# Mutations in a minibinder against a Terrabacteria nucleotidyltransferase family protein

A loop tyrosine is the landmark of this site on a nucleotidyltransferase family protein from the Terrabacteria group. A 92-residue minibinder meets it with a helix and a strand. All structures and binding effects described here are computed rather than measured.

Target sequence: MVDSEAIQVTLLVTGVLDALGIPYVIGGSMASIIHGMLRTTMDVDIVADMRSEHVTPFVRGLQDAFYVDEQSVRQAIQRRQSFNLIHLDTLFKVDIFIPRERPFDQQQLRRRMAEQVGANRGEQIWVLSAEDVVLAKLEWFRMGGEVSERQWRDILGVLRTQQSALDKDYLRQWAQVLSVADLMEQALQASAGIE

Starting binder: MEEDDDERVDREVEKFVSIIRRALRKYPGLKGVKVSDQLKKFLRKLVKRLKDGESIPFSQTVESDGRLYFIFIEIRKEGGKIKLTVRVVPVE

The predicted pose of the binder on its target:
Amino acid sequence: MVDSEAIQVTLLVTGVLDALGIPYVIGGSMASIIHGMLRTTMDVDIVADMRSEHVTPFVRGLQDAFYVDEQSVRQAIQRRQSFNLIHLDTLFKVDIFIPRERPFDQQQLRRRMAEQVGANRGEQIWVLSAEDVVLAKLEWFRMGGEVSERQWRDILGVLRTQQSALDKDYLRQWAQVLSVADLMEQALQASAGIE
Amino acid sequence: MEEDDDERVDREVEKFVSIIRRALRKYPGLKGVKVSDQLKKFLRKLVKRLKDGESIPFSQTVESDGRLYFIFIEIRKEGGKIKLTVRVVPVE
Repeated sequence: MVDSEAIQVTLLVTGVLDALGIPYVIGGSMASIIHGMLRTTMDVDIVADMRSEHVTPFVRGLQDAFYVDEQSVRQAIQRRQSFNLIHLDTLFKVDIFIPRERPFDQQQLRRRMAEQVGANRGEQIWVLSAEDVVLAKLEWFRMGGEVSERQWRDILGVLRTQQSALDKDYLRQWAQVLSVADLMEQALQASAGIE
Repeated sequence: MEEDDDERVDREVEKFVSIIRRALRKYPGLKGVKVSDQLKKFLRKLVKRLKDGESIPFSQTVESDGRLYFIFIEIRKEGGKIKLTVRVVPVE
């Protein structure tokens, strides 16, 4: 079951991003939540192309509903890092990542896909393509020491669900760029073992 | 009853404020930095709303004397008890 509370909190954030004209894409955490992720992880990751002129109106738009540290927002933009928002009523966490000066972050934004998350047309969010979900999760898996069985299961789940719809040449090319080619081949091989 | 709960929450929040202040004082550049009313209000909400087994990591950035410090805070509830940890990371 999709967690409607997580979606509603996410829409509060993406609504402000949209109102300010900030391009964004939601990371693979939302895809995992859609597939019934456990309640012990209540977060969503958003890559947002936020600039310095956006800080004040962004904080003003969210500060009544979220804990947000304005200095952290400014430093994340300046250093191309991240900051967090915590929804005061639910404690749901939203992490905002500023795109780095690397091609993959721009690819994620260019390849973003619209996802309908409610009955109304105004309830759309932009999410990573299936290939970019896999690639981003592989990078996180490696940075986390390659120990998270849940992250590995999520990667295999996307590969098995999407199968021939995935652009495997794109996956392999960008896995090399991201220095996760070995993990990409392991995942492709493991997902193909189920026939 | 509810007054007793409010007094307990206030005492818990002041304990956590003291933990944060102690972590800040380890750095000479942060001795004058105070825990904001915004953070105190947020801590109060966390104490009242955190459920058993939940852990909320969050951070702040402080600039003092031309240096940046990342302040990583984690609050968690285990067995009905709430614990707060603080780690200060100078950035330069």

The binder's second helix faces target Tyr67, Ile86, Leu88, Asp89 and Leu91, while its first strand runs from Ile86 toward the polar helix bearing Gln71, Ser72 and Gln75. Each mutant is made from, and compared with, the best design so far, called the parent sequence.

## V91Y

Binder Val91, in a loop, only grazes target Arg79. With tyrosine there, predicted affinity falls. The ring rests against Arg79, and binder Lys45 gains a salt bridge to target Asp89, so the contacts do not explain the loss. The mutation is dropped.

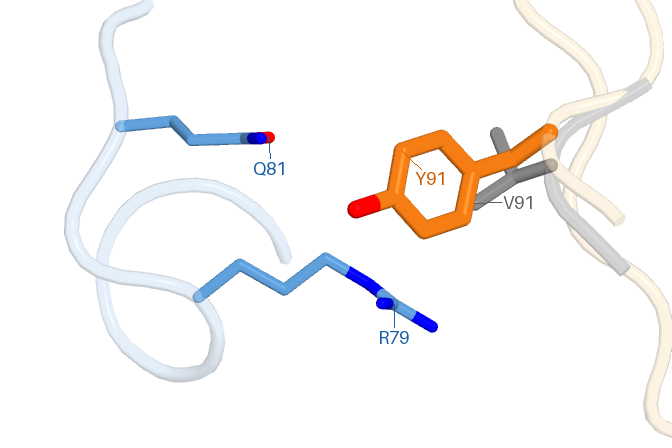
Binder mutation V91Y beside target Arg79 and Gln81, with the old side chain gray, the new one orange and target residues blue. Each close-up shows one of several predicted models, with close polar atoms joined by dashes; the description keeps to bonds found in a majority of the models.

## I56W

Binder Ile56, on the first strand, lies against target Ile86. Tryptophan is expected to hurt severely and is discarded. No reliable bound arrangement emerges, perhaps because the indole is too large for this space.

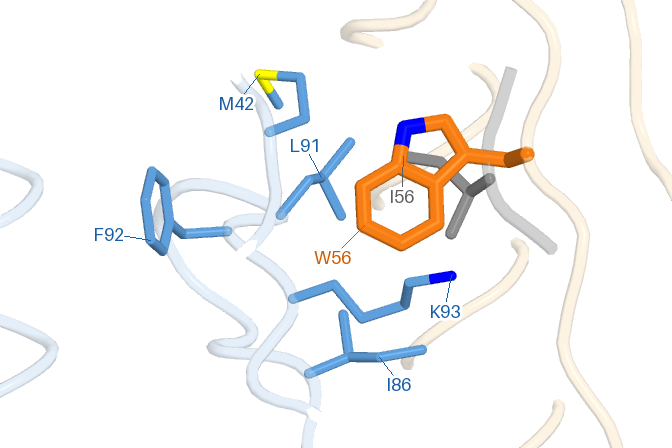
I56W with target Met42, Ile86, Leu91, Phe92 and Lys93.

## F42Y and L50Q

Binder Phe42 reaches from the second helix to target Tyr67, Ile86 and Leu88, while loop residue Leu50 brushes target Leu91. The modelled interface deteriorates sharply, and neither mutation is kept. The complex cannot be placed with confidence. Both changes bring polar groups to a hydrophobic surface, and either could be responsible.

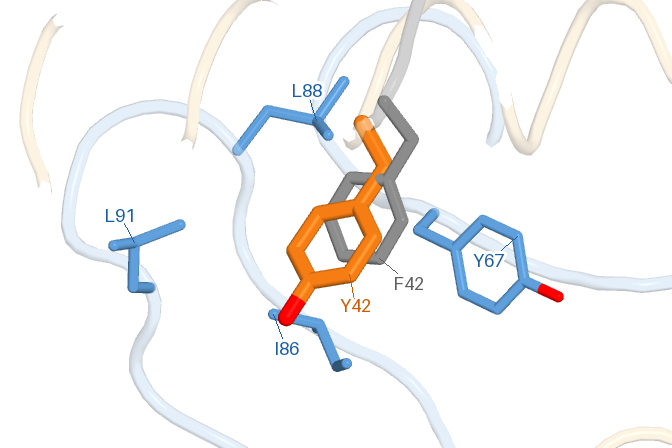
F42Y with target Tyr67, Ile86, Leu88 and Leu91.

## L50F

This mutant changes binder Leu50 alone, at the edge of target Leu91. Predicted affinity is essentially unchanged, and leucine stays. Phe50 and binder Phe42 both contact Leu91, and binder Lys41 reaches target Leu88, but the extra packing apparently adds little.

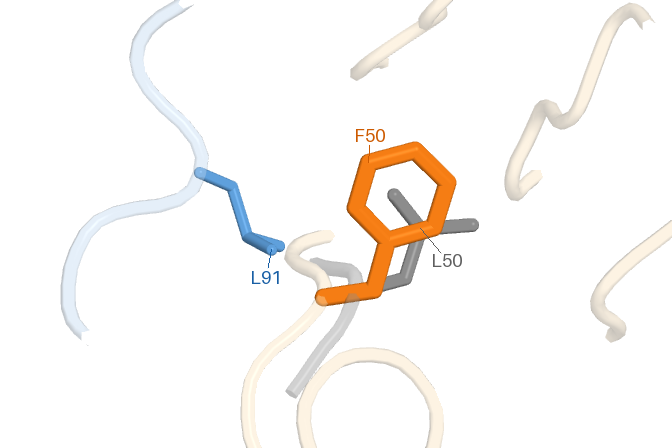
L50F beside target Leu91.

## L68K

Binder Leu68, on the second strand, leans against target Gln75. The lysine mutant is expected to be a weaker binder and is set aside. Lys68 still contacts Gln75, although binder Thr61 loses its packing against target Ser72. A positive charge may be unwelcome near target Arg79.

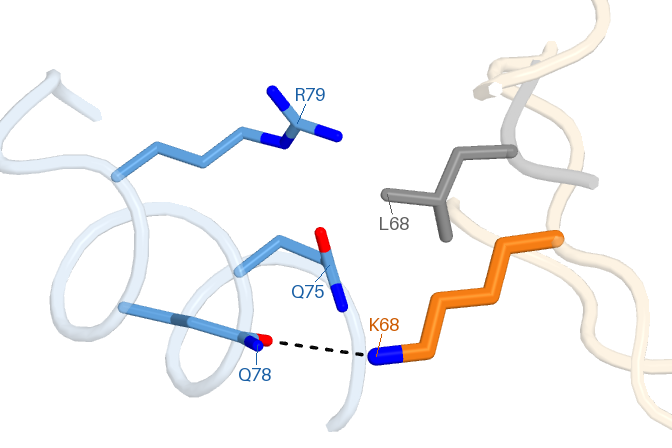
L68K with target Gln75, Gln78 and Arg79.

## T61H and E63Q

On the binder's first strand, Thr61 hydrogen-bonds to target Asp69 and Ser72 and touches Gln71 and Gln75, while Glu63 skims Gln71. The modelled interaction gets weaker, so the parent sequence stands. His61 keeps the backbone bond to Ser72 but loses the side-chain bond and the link to Asp69. Those losses may outweigh the new bond from binder Gln63 to target Gln75, though the mutations are not separated.

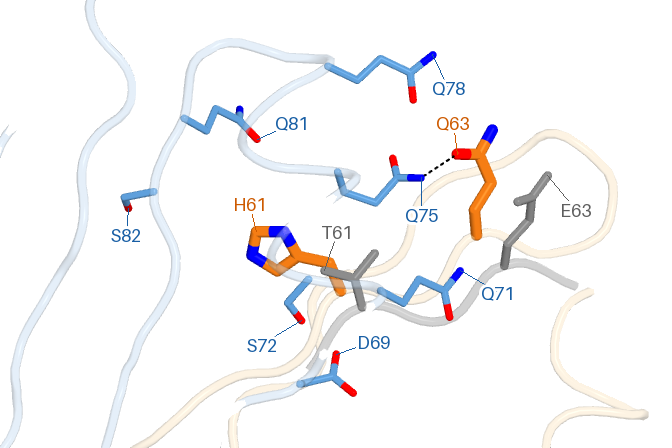
T61H and E63Q with target Asp69, Gln71, Ser72 and Gln75 among the residues drawn.

## L68F

Binder Leu68, which contacts target Gln75, now becomes phenylalanine. Predicted affinity rises, and L68F enters the parent sequence. The ring spans target Gln71 and Gln75. Binder Pro57 gains a backbone hydrogen bond to target Asn84, while binder Gln60 loses its bond to target Tyr67. The uncharged ring may suit this surface, although these mixed changes leave the cause uncertain.

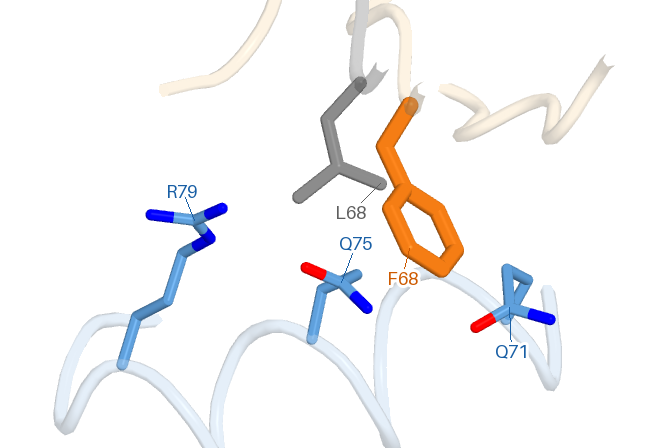
L68F with target Gln71, Gln75 and Arg79.

## I56M, T61V and E63D

Binder Ile56 contacts target Ile86, Thr61 bonds to target Asp69 and Ser72, and Glu63 lies at the fringe of target Gln71. Together the mutations are expected to hurt, and none is retained. Met56 extends to target Leu91 and Asp63 remains peripheral, but Val61 loses its hydrogen bonds to Ser72. That loss is a plausible contributor, alongside the lapse of the backbone bond between binder Pro57 and target Asn84.

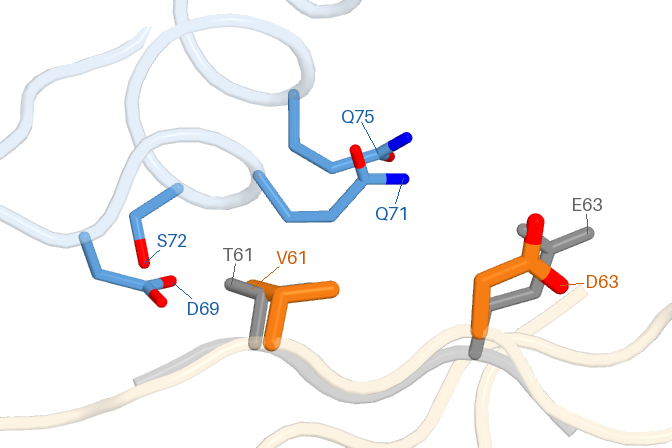
T61V and E63D with target Asp69, Gln71, Ser72 and Gln75.

## G32N, F42L and V91R

Binder Gly32, in a loop, has no lasting target contact, Phe42 sits among target Tyr67, Ile86 and Leu88, and Val91 grazes target Arg79. The modelled interface improves, and all three mutations carry forward.

Leu42 keeps the same hydrophobic partners, Asn32 stays clear of the target, and Arg91 brings a like charge close to Arg79. Binder Lys41 now touches target Leu88, and Pro57 shifts its backbone bond from target Asn84 to Lys93. Binder Thr61 loses its side-chain bond to target Ser72. Leucine may let the helix settle better, but no mutation can be credited individually.

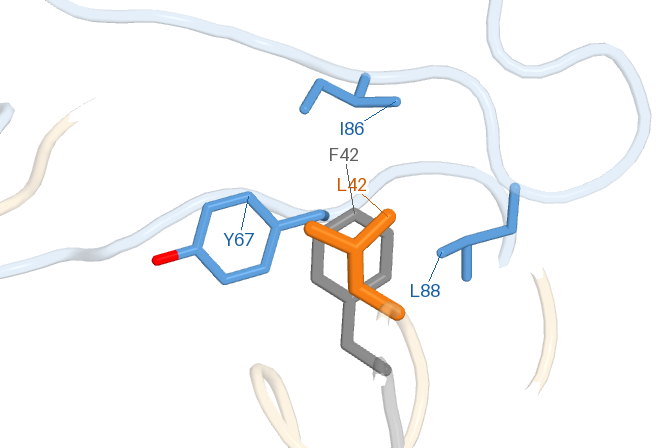
F42L with target Tyr67, Ile86 and Leu88.

## Q60N and F68D

Binder Gln60 hydrogen-bonds to target Tyr67 and touches Asp69, while Phe68 rests on target Gln75. The modelled interaction is about as strong as before, and the parent sequence is retained. Asn60 preserves the glutamine's contacts, whereas Asp68 makes only glancing contact with Gln75, suggesting that a ring is dispensable here.

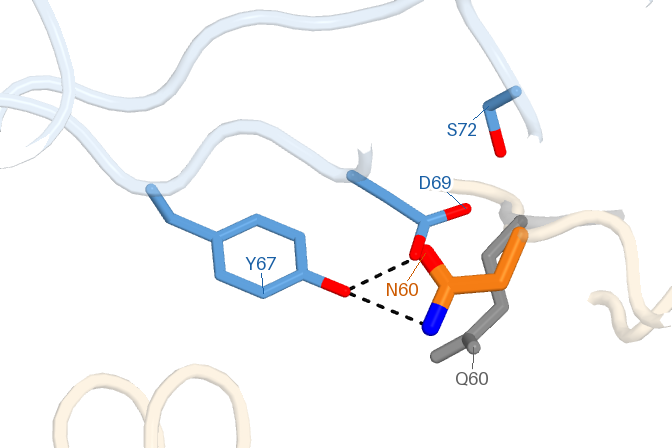
Q60N with target Tyr67, Asp69 and Ser72.

## L46V and F68V

Binder Leu46, on the second helix, contacts target Leu91, and Phe68 contacts target Gln75. This mutant is expected to be a stronger binder and becomes the parent sequence. Val46 still meets Leu91, while Val68 only brushes target Gln75 and Arg79. Binder Ile56, Gln60 and Thr61 gain packing against target Ile86, Tyr67 and Ser72, respectively. One or both smaller side chains may let the first strand sit closer.

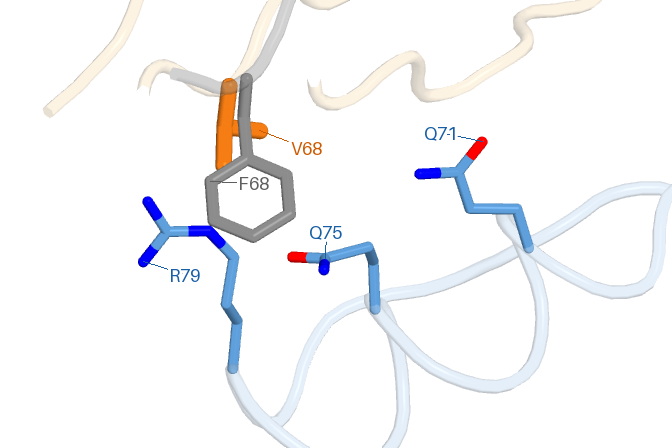
F68V with target Gln71, Gln75 and Arg79.

## L42Y

Binder Leu42 nestles among target Tyr67, Ile86 and Leu88. With tyrosine, predicted affinity falls steeply, and leucine stays. The model gives no dependable binding geometry. Since phenylalanine was accommodated earlier, the likely problem is the added hydroxyl in a tight, nonpolar patch.

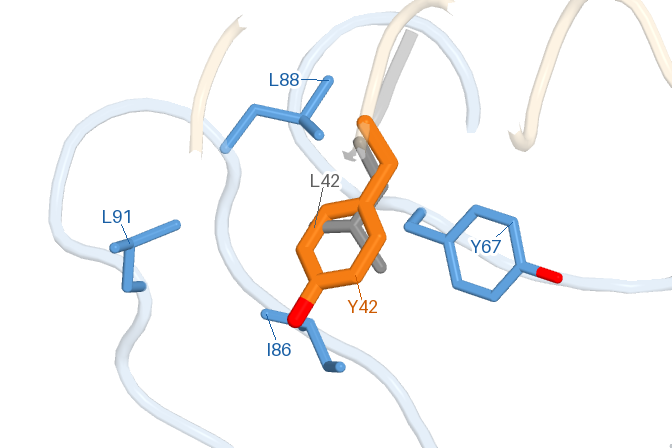
L42Y with target Tyr67, Ile86, Leu88 and Leu91.

## L42H and F70L

Binder Leu42 occupies that same patch, and Phe70, on the second strand, lies against target Gln81. The modelled interaction gets much weaker, and both mutations are rejected. The binder's placement is again uncertain. A polar imidazole at position 42 would fit the pattern seen with tyrosine, but F70L may also contribute.

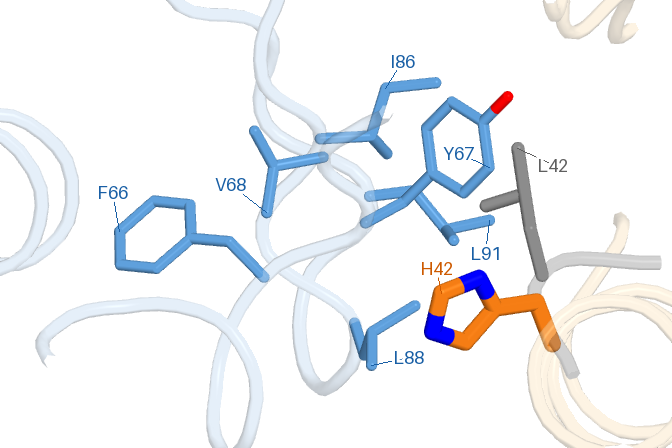
L42H with target Phe66, Tyr67, Val68, Ile86, Leu88 and Leu91.

## F58L, T61Y and E92Q

Binder Phe58 covers target Tyr67, Asn84 and Ile86, Thr61 meets target Ser72 and Gln75, and the terminal Glu92 grazes target Arg79. The modelled interface deteriorates, leaving the parent sequence in place. Tyr61 keeps the threonine's contacts, but Leu58 no longer reaches Asn84 and Gln92 drifts from the target. Backbone bonds from binder Pro57 and Ser59 to target Lys93 and Asn84 disappear, suggesting that the combination unseats the strand.

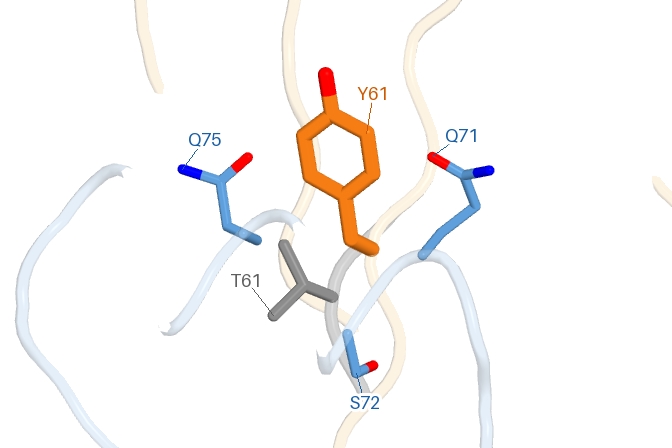
T61Y with target Gln71, Ser72 and Gln75.

## L50I, F70Y and E92Y

In this parent sequence, binder Leu50 contacts target Leu91, Phe70 contacts target Gln81, and Glu92 skims target Arg79. Predicted affinity holds roughly level, and the mutations are not adopted. Tyr70 hydrogen-bonds to Gln81, while Ile50 pulls back from Leu91 and Tyr92 has no stable partner. Packing by binder Ile56 and Gln60 also lapses, so gains and losses may cancel.

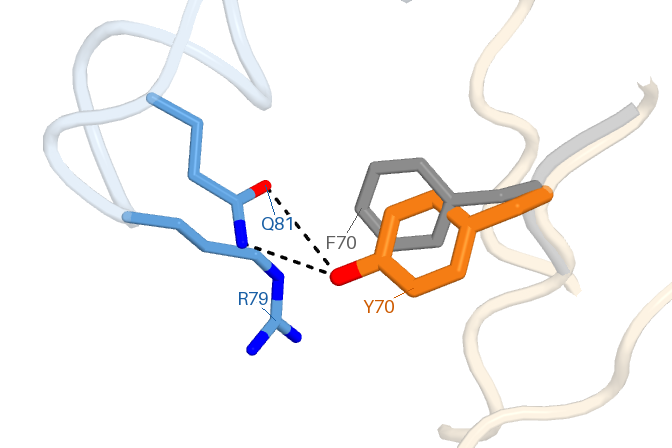
F70Y with target Arg79 and Gln81.

## S36N and E63D

Binder Ser36, in a loop, makes no persistent target contact, and Glu63 hydrogen-bonds to target Gln75. The pair is expected to make little difference and is not kept. Asn36 just reaches target Asp69, while Asp63 forms a backbone bond with target Gln71, apparently exchanging one peripheral polar contact for another.

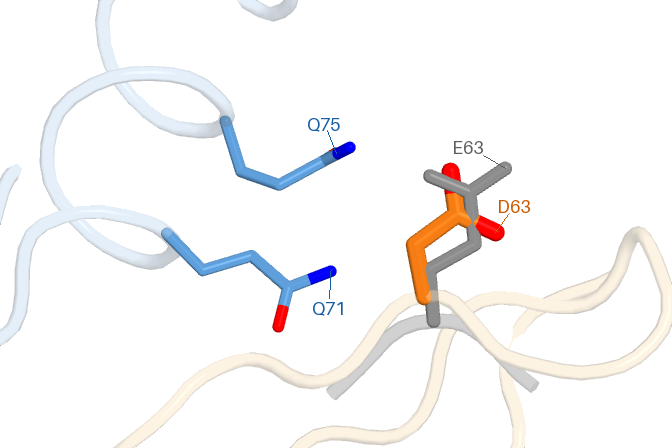
E63D with target Gln71 and Gln75.

## Final design and the preferences of the site

The best design is the mutant that introduced L46V and F68V. Relative to the start it carries G32N, F42L, L46V, L68V and V91R. It is expected to be a much stronger binder, and its interface is modelled with confidence.

Final binder: MEEDDDERVDREVEKFVSIIRRALRKYPGLKNVKVSDQLKKLLRKVVKRLKDGESIPFSQTVESDGRVYFIFIEIRKEGGKIKLTVRVVPRE

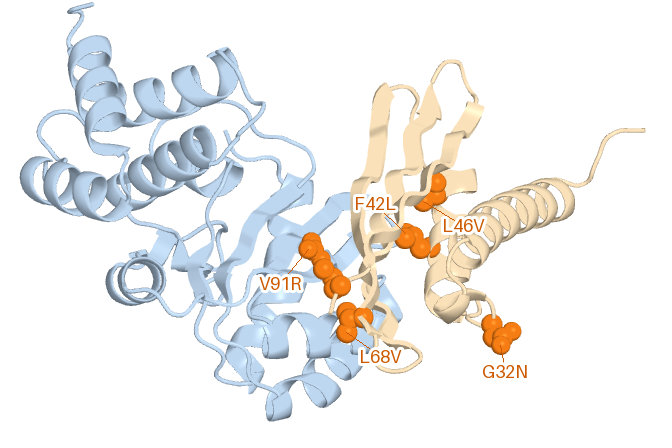
The final complex, with the target pale blue, the binder pale orange and side chains that differ from the start shown as orange spheres.

The predictions favor nonpolar side chains of moderate size against target Tyr67, Ile86, Leu88 and Leu91. Binder position 42 accepts leucine or phenylalanine, supported by Val46, Leu50, Ile56 and Phe58. At the rim, binder Lys45 and Arg49 supply positive charges that pair with target Asp89.

They also favor a well-seated first strand, with backbone hydrogen bonds from binder Pro57, Ser59 and Thr61 to target Lys93, Asn84 and Ser72, and an amide at position 60 bonding to target Tyr67. Threonine is the safest choice at 61, since every mutant replacing it has lower predicted affinity, although each carries other mutations too. Binder positions 63 and 68 appear more permissive, with a small valine at 68 in the best design.

The clearest changes to avoid in the binder are tyrosine at 42, tryptophan at 56 and probably histidine at 42. Lysine at 68 and tyrosine at 91 carry smaller predicted costs, and extra contacts at the edge of the site do not reliably raise predicted affinity.